# Designing a minibinder for a DUF1542 domain

The target, from a DUF1542 domain-containing protein of Staphylococcus saccharolyticus: MHQSAHAKTNDINQNTQATLDERNEAITNVNREKDQALQNINDAQTNDNVREAESNGNRAIQQVALKVRKK

The starting binder, a 93-residue helical protein: MSRELINLKLKALVEWIEDNEDDVNPTIIEIGRKSIKKAIKDLLPETDDEEERKILEKFKKIVDSEPNPDPKEFKELMKEFKPFLKKILKKRQ

A model of the two together, with the target as the first chain:
């Protein structure tokens, strides 16, 4: 989860075709998914549930879209 | 709760702190406070080190306080809590 979030954030920040607002919106969504994953991990009652929460969080982070408007 | 489960949650919390420790806002404070409270609740029954217990009680007092810590206070909390958690995790390997 941590490594996936770092990689995604780096990709977003390096996208020179996106505006600052577009990059910030995507980064906000990555941070929201990280925060949700932490809450799901905290609520987990088994090791398997922790692994599921980590996997779901990584998938959600990777699926965050950086929407670049044509300029 | 098993020691393994606690350790998995602590590792996730350390990683979250590393991601957020330099950019703290009210949302981060609320999520972090809740997560740190839960980590302390999990660790207190398990610790057999009096110094660790004293440190946990200090952190507990901070995160139980109302209102929520302001961003500066919470940032300082994370700077202390992260190394503490890493030390615990290293001892348990």
């Amino acid at each position: 989860m941590h490594q996936s979030a770092h990689a995604k954030t780096n990709d977003i920040n390096q996208n020179t075709q996106a505006t600052l607002d577009e990059r910030n919106e995507a980064i906000t969504n990555v941070n929201r998914e990280k925060d949700q994953a932490l809450q799901n991990i905290n609520d987990a009652q088994t090791n398997d549930n922790v692994r599921e929460a980590e996997s779901n969080g990584n998938r959600a982070i990777q699926q965050v879209a950086l929407k670049v408007r044509k300029k | 709760m098993s020691r393994e489960l606690i350790n998995l949650k602590l590792k996730a919390l350390v990683e979250w702190i590393e991601d957020n420790e330099d950019d703290v806002n009210p949302t981060i404070i609320e999520i972090g406070r809740k997560s740190i409270k839960k980590a302390i609740k999990d660790l207190l029954p398990e610790t057999d080190d009096e110094e660790e217990r004293k440190i946990l009680e200090k952190f507990k007092k901070i995160v139980d306080s109302e209102p929520n810590p302001d961003p500066k206070e919470f940032k300082e909390l994370m700077k202390e809590f992260k190394p503490f958690l890493k030390k615990i995790l290293k001892k348990r390997q």

The site runs along the target's helices, from His2, Lys34 and Asp35, past hydrophobic Leu38 and Ile41, to the loop around Gln45 and on to Asn47 and Val50. The binder faces it with helices 1 and 2. All structures and outcomes here are a model's predictions, untested by experiment.

## Helices 1 and 2 along the site

Problem: Say we engineer Ser35Phe, Asp64Asn and Pro83Ala into the binder. Gain, loss, or no real change in binding?

Solution: A predicted gain, and this becomes the working design. On helix 2, Ser35 touches target Leu38 and hydrogen-bonds to Asn42. Phe35 gives up that bond but lies against Leu38 and Gln39, while binder Lys34 gains a hydrogen bond to Gln39. The other changes, on helices 3 and 4, lie outside the interface. The ring's broader packing is a plausible cause, though it is not tested alone.

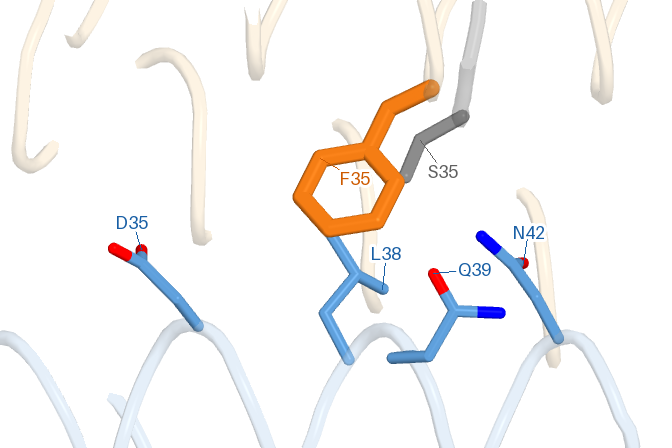
Ser35Phe beside target Asp35, Leu38, Gln39 and Asn42, with the old side chain gray, the new one orange and target residues blue. These views use one predicted model apiece and draw its polar contacts as dashes; some don't hold up in repeat predictions, and the text doesn't count them.

Problem: Do Leu5Ile and Leu13Gln, both on helix 1, weaken the binder's hold?

Solution: Yes, the predicted hold is much weaker. Leu5 rests on target Gln45 and Thr46, whereas Ile5 meets Asn47, Val50 and Arg51 in a shifted pose, and binder Glu4 and Leu8 lose Asn47. Position 13 goes from grazing target Leu38 to grazing Asn42. Either isoleucine's branching or glutamine's polarity could be responsible.

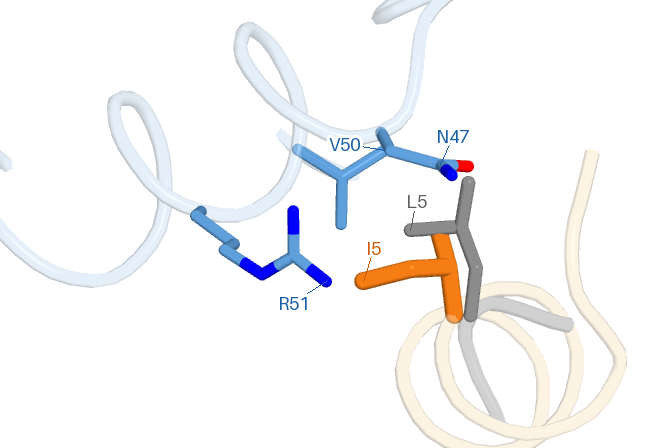
Leu5Ile near target Asn47, Val50 and Arg51, with the old binder laid onto the new pose.

Problem: Is Asp19Asn, on helix 1, beneficial, detrimental or neutral?

Solution: Strongly detrimental, in the model. Asp19 hydrogen-bonds to target His2 and forms a salt bridge with target Lys34. Asn19 only brushes Lys34, Asp35 and Leu38, and new contacts from helix 2 do not compensate. Since the two side chains are similar in size, the carboxylate probably matters.

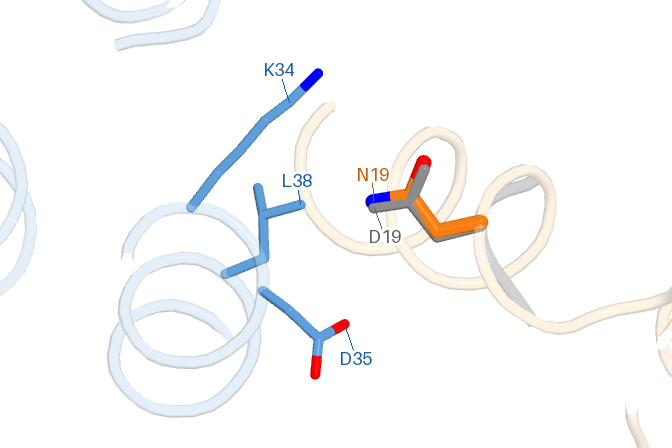
Asp19Asn near target Lys34, Asp35 and Leu38, with the old binder laid onto the new pose.

Problem: How do Leu8Gln, Lys9Glu and Asp19Asn together affect complex formation?

Solution: It is predicted to be strongly disfavored, with no reliable pose. On helix 1, Leu8 normally covers target Asn47 and Val50, while Lys9 lies along Ile41 and hydrogen-bonds to the backbone of Asn42 and Ala44. Glutamate cannot donate those bonds, and glutamine is less hydrophobic than leucine. Still, Asp19Asn is damaging alone, so their share is unknown.

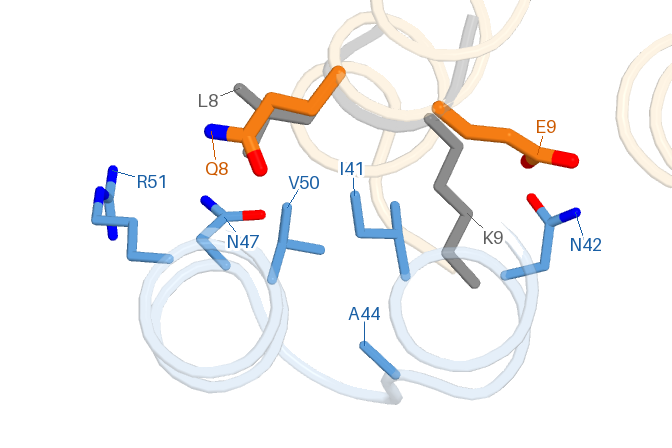
Lys9Glu and Leu8Gln laid onto the earlier pose, near target Ile41, Asn42, Ala44, Asn47, Val50 and Arg51.

Problem: Were the binder to carry Ile31Phe on helix 2, how would it compare with the working design?

Solution: Likely worse. Both side chains touch target Asp35, but binder Lys34 loses its hydrogen bond to Gln39. The ring finds no new partner, and its bulk may disturb neighboring residues.

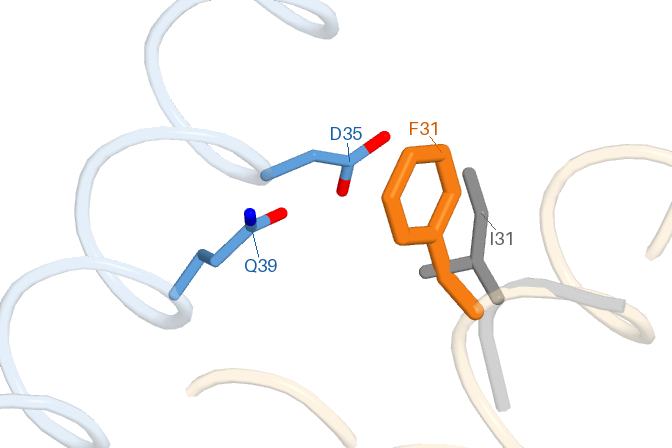
Ile31Phe beside target Asp35 and Gln39.

## Helix 4 and the binding face

Problem: Say we introduce Glu80Asp on helix 4. Gain, loss, or no real change?

Solution: No real change is predicted, and the working design stays. Neither residue steadily contacts the target, and the charge is preserved.

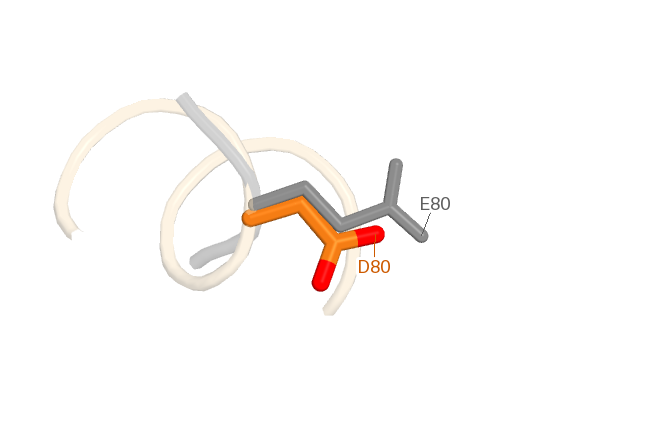
Glu80Asp, with no target residue close enough to draw.

Problem: Do Leu5Phe and Phe35Tyr loosen the binder's grip?

Solution: Yes, the modelled grip is far weaker, and the binder has no dependable placement. Phenylalanine may be too bulky for Leu5's place against the target's Gln45–Thr46 loop, or tyrosine's hydroxyl may fit poorly beside Leu38 and Gln39. We cannot separate the two.

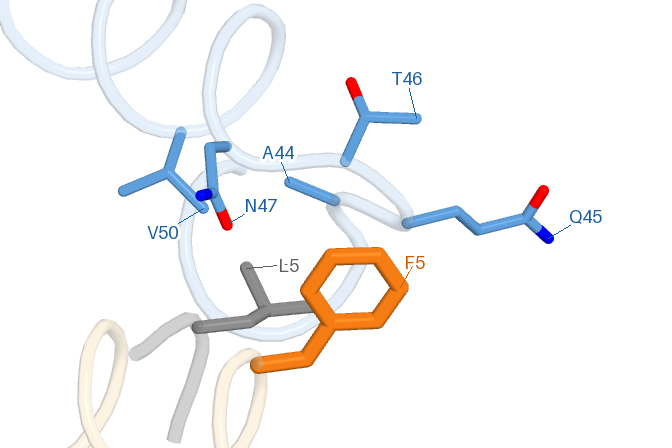
Leu5Phe beside target Ala44, Gln45, Thr46, Asn47 and Val50.

Problem: Which label fits Leu13Met: beneficial, detrimental or neutral?

Solution: Severely detrimental, by prediction, leaving no trustworthy pose. Leu13 only skims target Leu38, so its target contacts do not explain this. Perhaps its shape supports the binder's own helix packing.

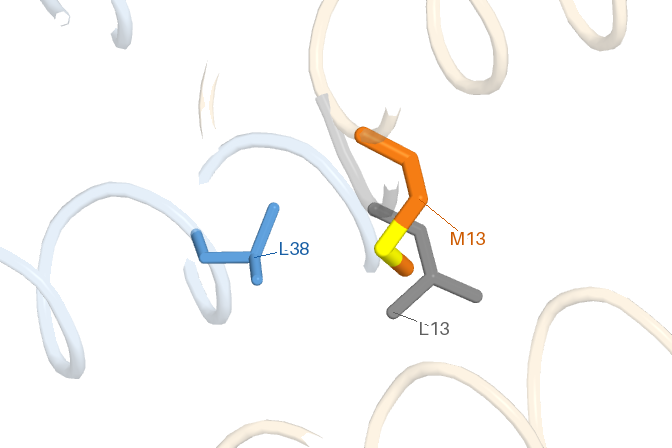
Leu13Met near target Leu38.

Problem: Predict the effect of Glu4Val, Asp19Glu and Lys38Arg on complex formation.

Solution: It is expected to be heavily disfavored, and the pose becomes uncertain. Valine cannot reproduce Glu4's hydrogen bond to target Asn47 or its salt bridge with Arg51. Glu19 keeps the charge near His2 but lengthens the side chain, and arginine puts a larger group where binder Lys38 meets target Asn42. Any of these could contribute.

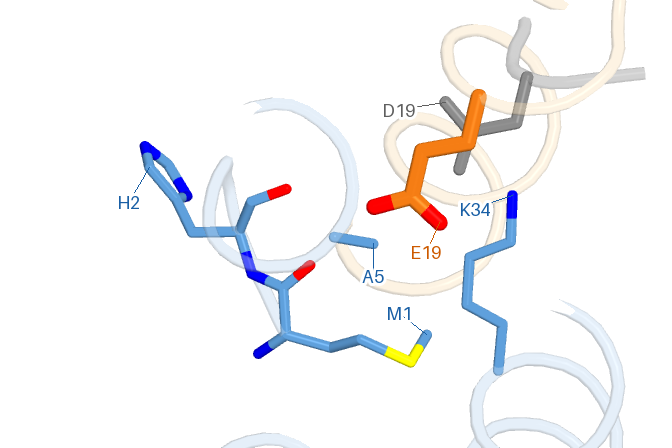
Asp19Glu near target Met1, His2, Ala5 and Lys34.

Problem: How would a binder with Ala12Leu and Asp19Glu fare against the working design?

Solution: Likely far worse, with no convincing pose. Ala12, midway along helix 1, sits against target Ile41, where leucine may not fit. Asp19Glu appears in both this design and the previous one, making its extra length a suspect, though an unproven one.

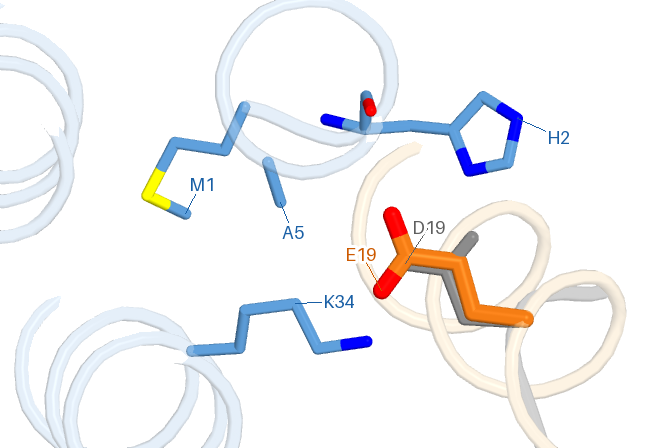
Asp19Glu laid onto the earlier pose, near target Met1, His2, Ala5 and Lys34.

## The rim of the interface

Problem: Suppose we make Lys38Gln on helix 2. Does binding gain, lose or stay level?

Solution: A predicted loss. Binder Lys38 leans on target Asn42, whereas Gln38 has no lasting contact. Lysine's reach, or its charge, may be useful here.

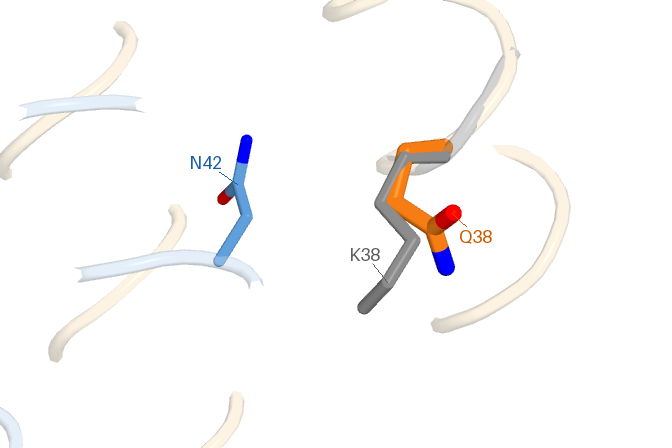
Lys38Gln near target Asn42.

Problem: Does Asn20Ser, on helix 1, reduce the binder's hold?

Solution: No, the predicted hold becomes firmer, and this is the new working design. Asn20 has no steady partner, but Ser20 hydrogen-bonds to target Lys34, which now also touches binder Trp16. The small hydroxyl side chain seems to position that lysine well. Asp19 loses its salt bridge in the process, so that bridge is apparently replaceable.

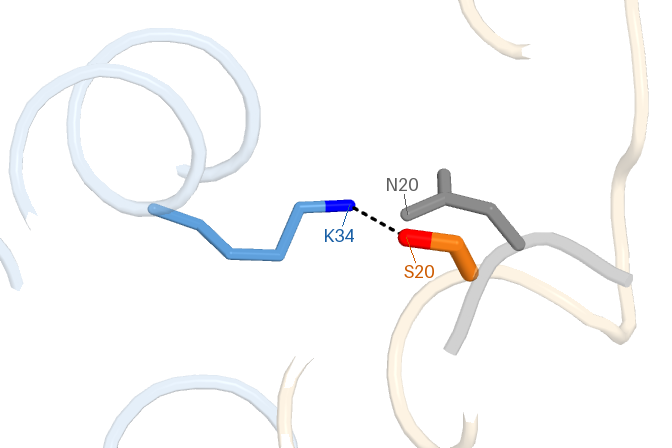
Asn20Ser beside target Lys34.

Problem: Are Thr47Ser, in a binder loop, and Ile88Thr, on helix 4, together beneficial, detrimental or neutral?

Solution: Beneficial, the model predicts, and both join the working design. Neither position engages the target, yet binder Glu18 now touches target His2, and Phe35 reaches Asn42. The effect is presumably indirect, and neither change can take sole credit.

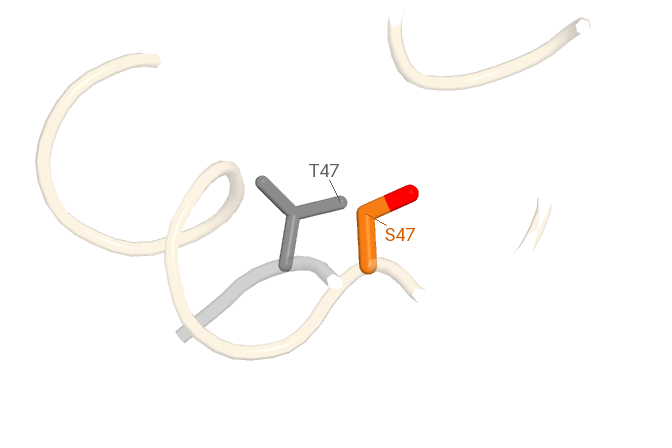
Thr47Ser, with no target residue close enough to draw.

## The helical framework and the ends of helix 1

Problem: What do Arg33Lys and Glu46Val, both on helix 2, do to complex formation?

Solution: It is predicted to be disfavored. Neither position has a steady target contact before or after, but Phe35 loses target Asn42. Valine favors helices less than glutamate does, so a subtle disturbance of helix 2 is possible.

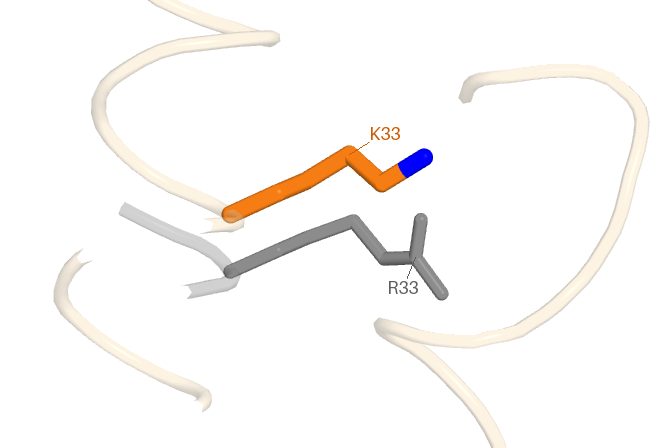
Arg33Lys, with no target residue close enough to draw.

Problem: With Glu18Pro on helix 1 and Ile28Ala on helix 2, how would the binder compare?

Solution: Likely much worse than the working design. Glu18 hydrogen-bonds to target His2, which Pro18 hardly reaches, and Ala28 loses isoleucine's faint contact with target Lys34 and Asp35. The pose moves, and binder Trp16 loses its hydrogen bond to Asp35. Proline may distort the helix, though alanine could also loosen the packing.

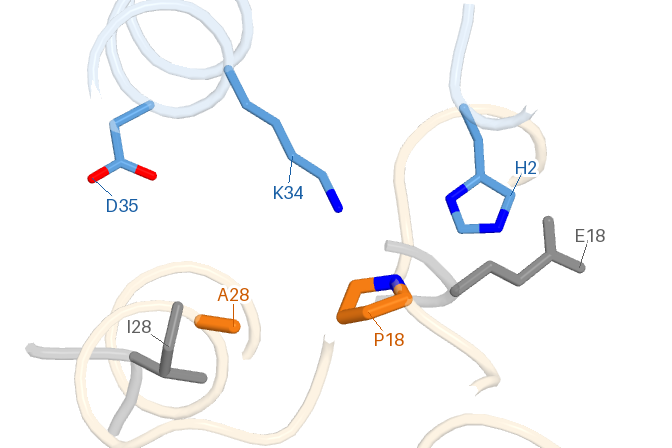
Glu18Pro and Ile28Ala near target His2, Lys34 and Asp35.

Problem: Say we put Glu4Asp at the start of helix 1. Gain, loss, or no real change?

Solution: No real change is expected, and we keep Glu4. The shorter Asp4 loses the hydrogen bond to target Asn47 and the salt bridge with Arg51, retaining only a light touch on Asn47. These bonds probably contribute little.

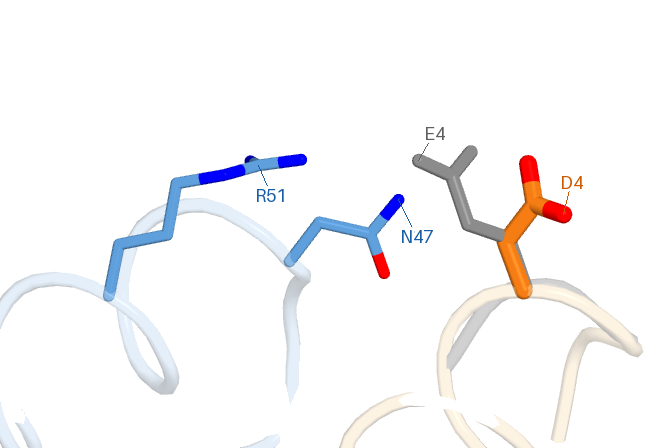
Glu4Asp near target Asn47 and Arg51.

Problem: Do Ile55Thr and Leu56Ala on helix 3, with Lys91Arg on helix 4, weaken the hold?

Solution: Yes, the predicted hold falls sharply. None of these positions contacts the target steadily, yet hydrogen bonds from binder Trp16 to target Asp35 and binder Lys34 to target Gln39 disappear. A new salt bridge from binder Lys34 to Asp35 does not make up for them. Shrinking two hydrophobic residues may unsettle the binder's core.

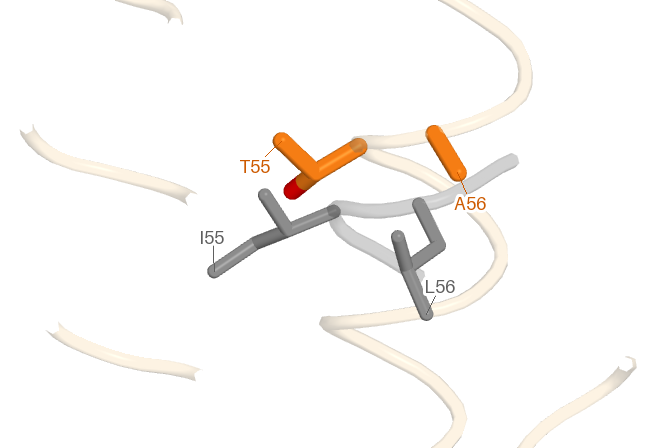
Ile55Thr and Leu56Ala, with no target residue close enough to draw.

## What this target wants

The best design carries Asn20Ser, Ser35Phe, Thr47Ser, Asp64Asn, Pro83Ala and Ile88Thr. It is predicted to bind far better than the start, with a confidently modelled interface.

Its sequence: MSRELINLKLKALVEWIEDSEDDVNPTIIEIGRKFIKKAIKDLLPESDDEEERKILEKFKKIVNSEPNPDPKEFKELMKEFKAFLKKTLKKRQ

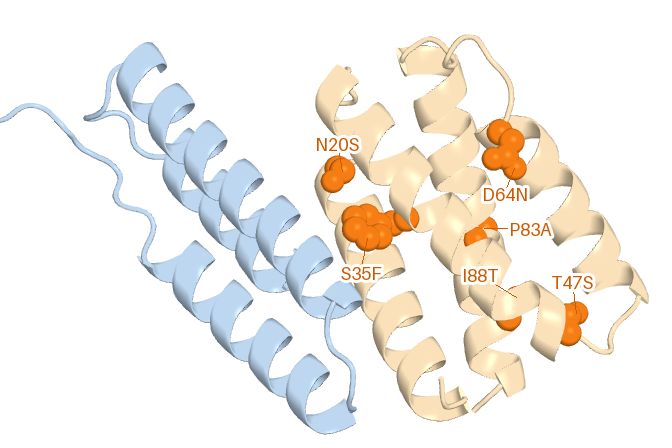
The final complex, with the target pale blue, the binder pale orange and side chains that differ from the start as orange spheres.

The predictions favor an interface carried mainly by helix 1. Binder Leu5 and Leu8 pack around target Gln45 to Val50, Lys9 donates hydrogen bonds to the target backbone, small Ala12 faces Ile41, and Trp16 covers Leu38 while bonding to Asp35. These are retained features, none tested alone. Single changes give firmer support to Leu13, to Asp19 beside target His2, and to Ser20 beside target Lys34. Position 4 accepts either acidic residue.

On helix 2, the predictions favor Phe35 over target Leu38, Gln39 and Asn42, with isoleucine at 31 and lysine at 38. They argue against neutralizing Asp19, replacing Leu13 with methionine or putting a ring at 31. More tentatively, they discourage enlarging positions 5, 12 and 19, introducing proline into helix 1, and trimming the hydrophobic residues of helix 3.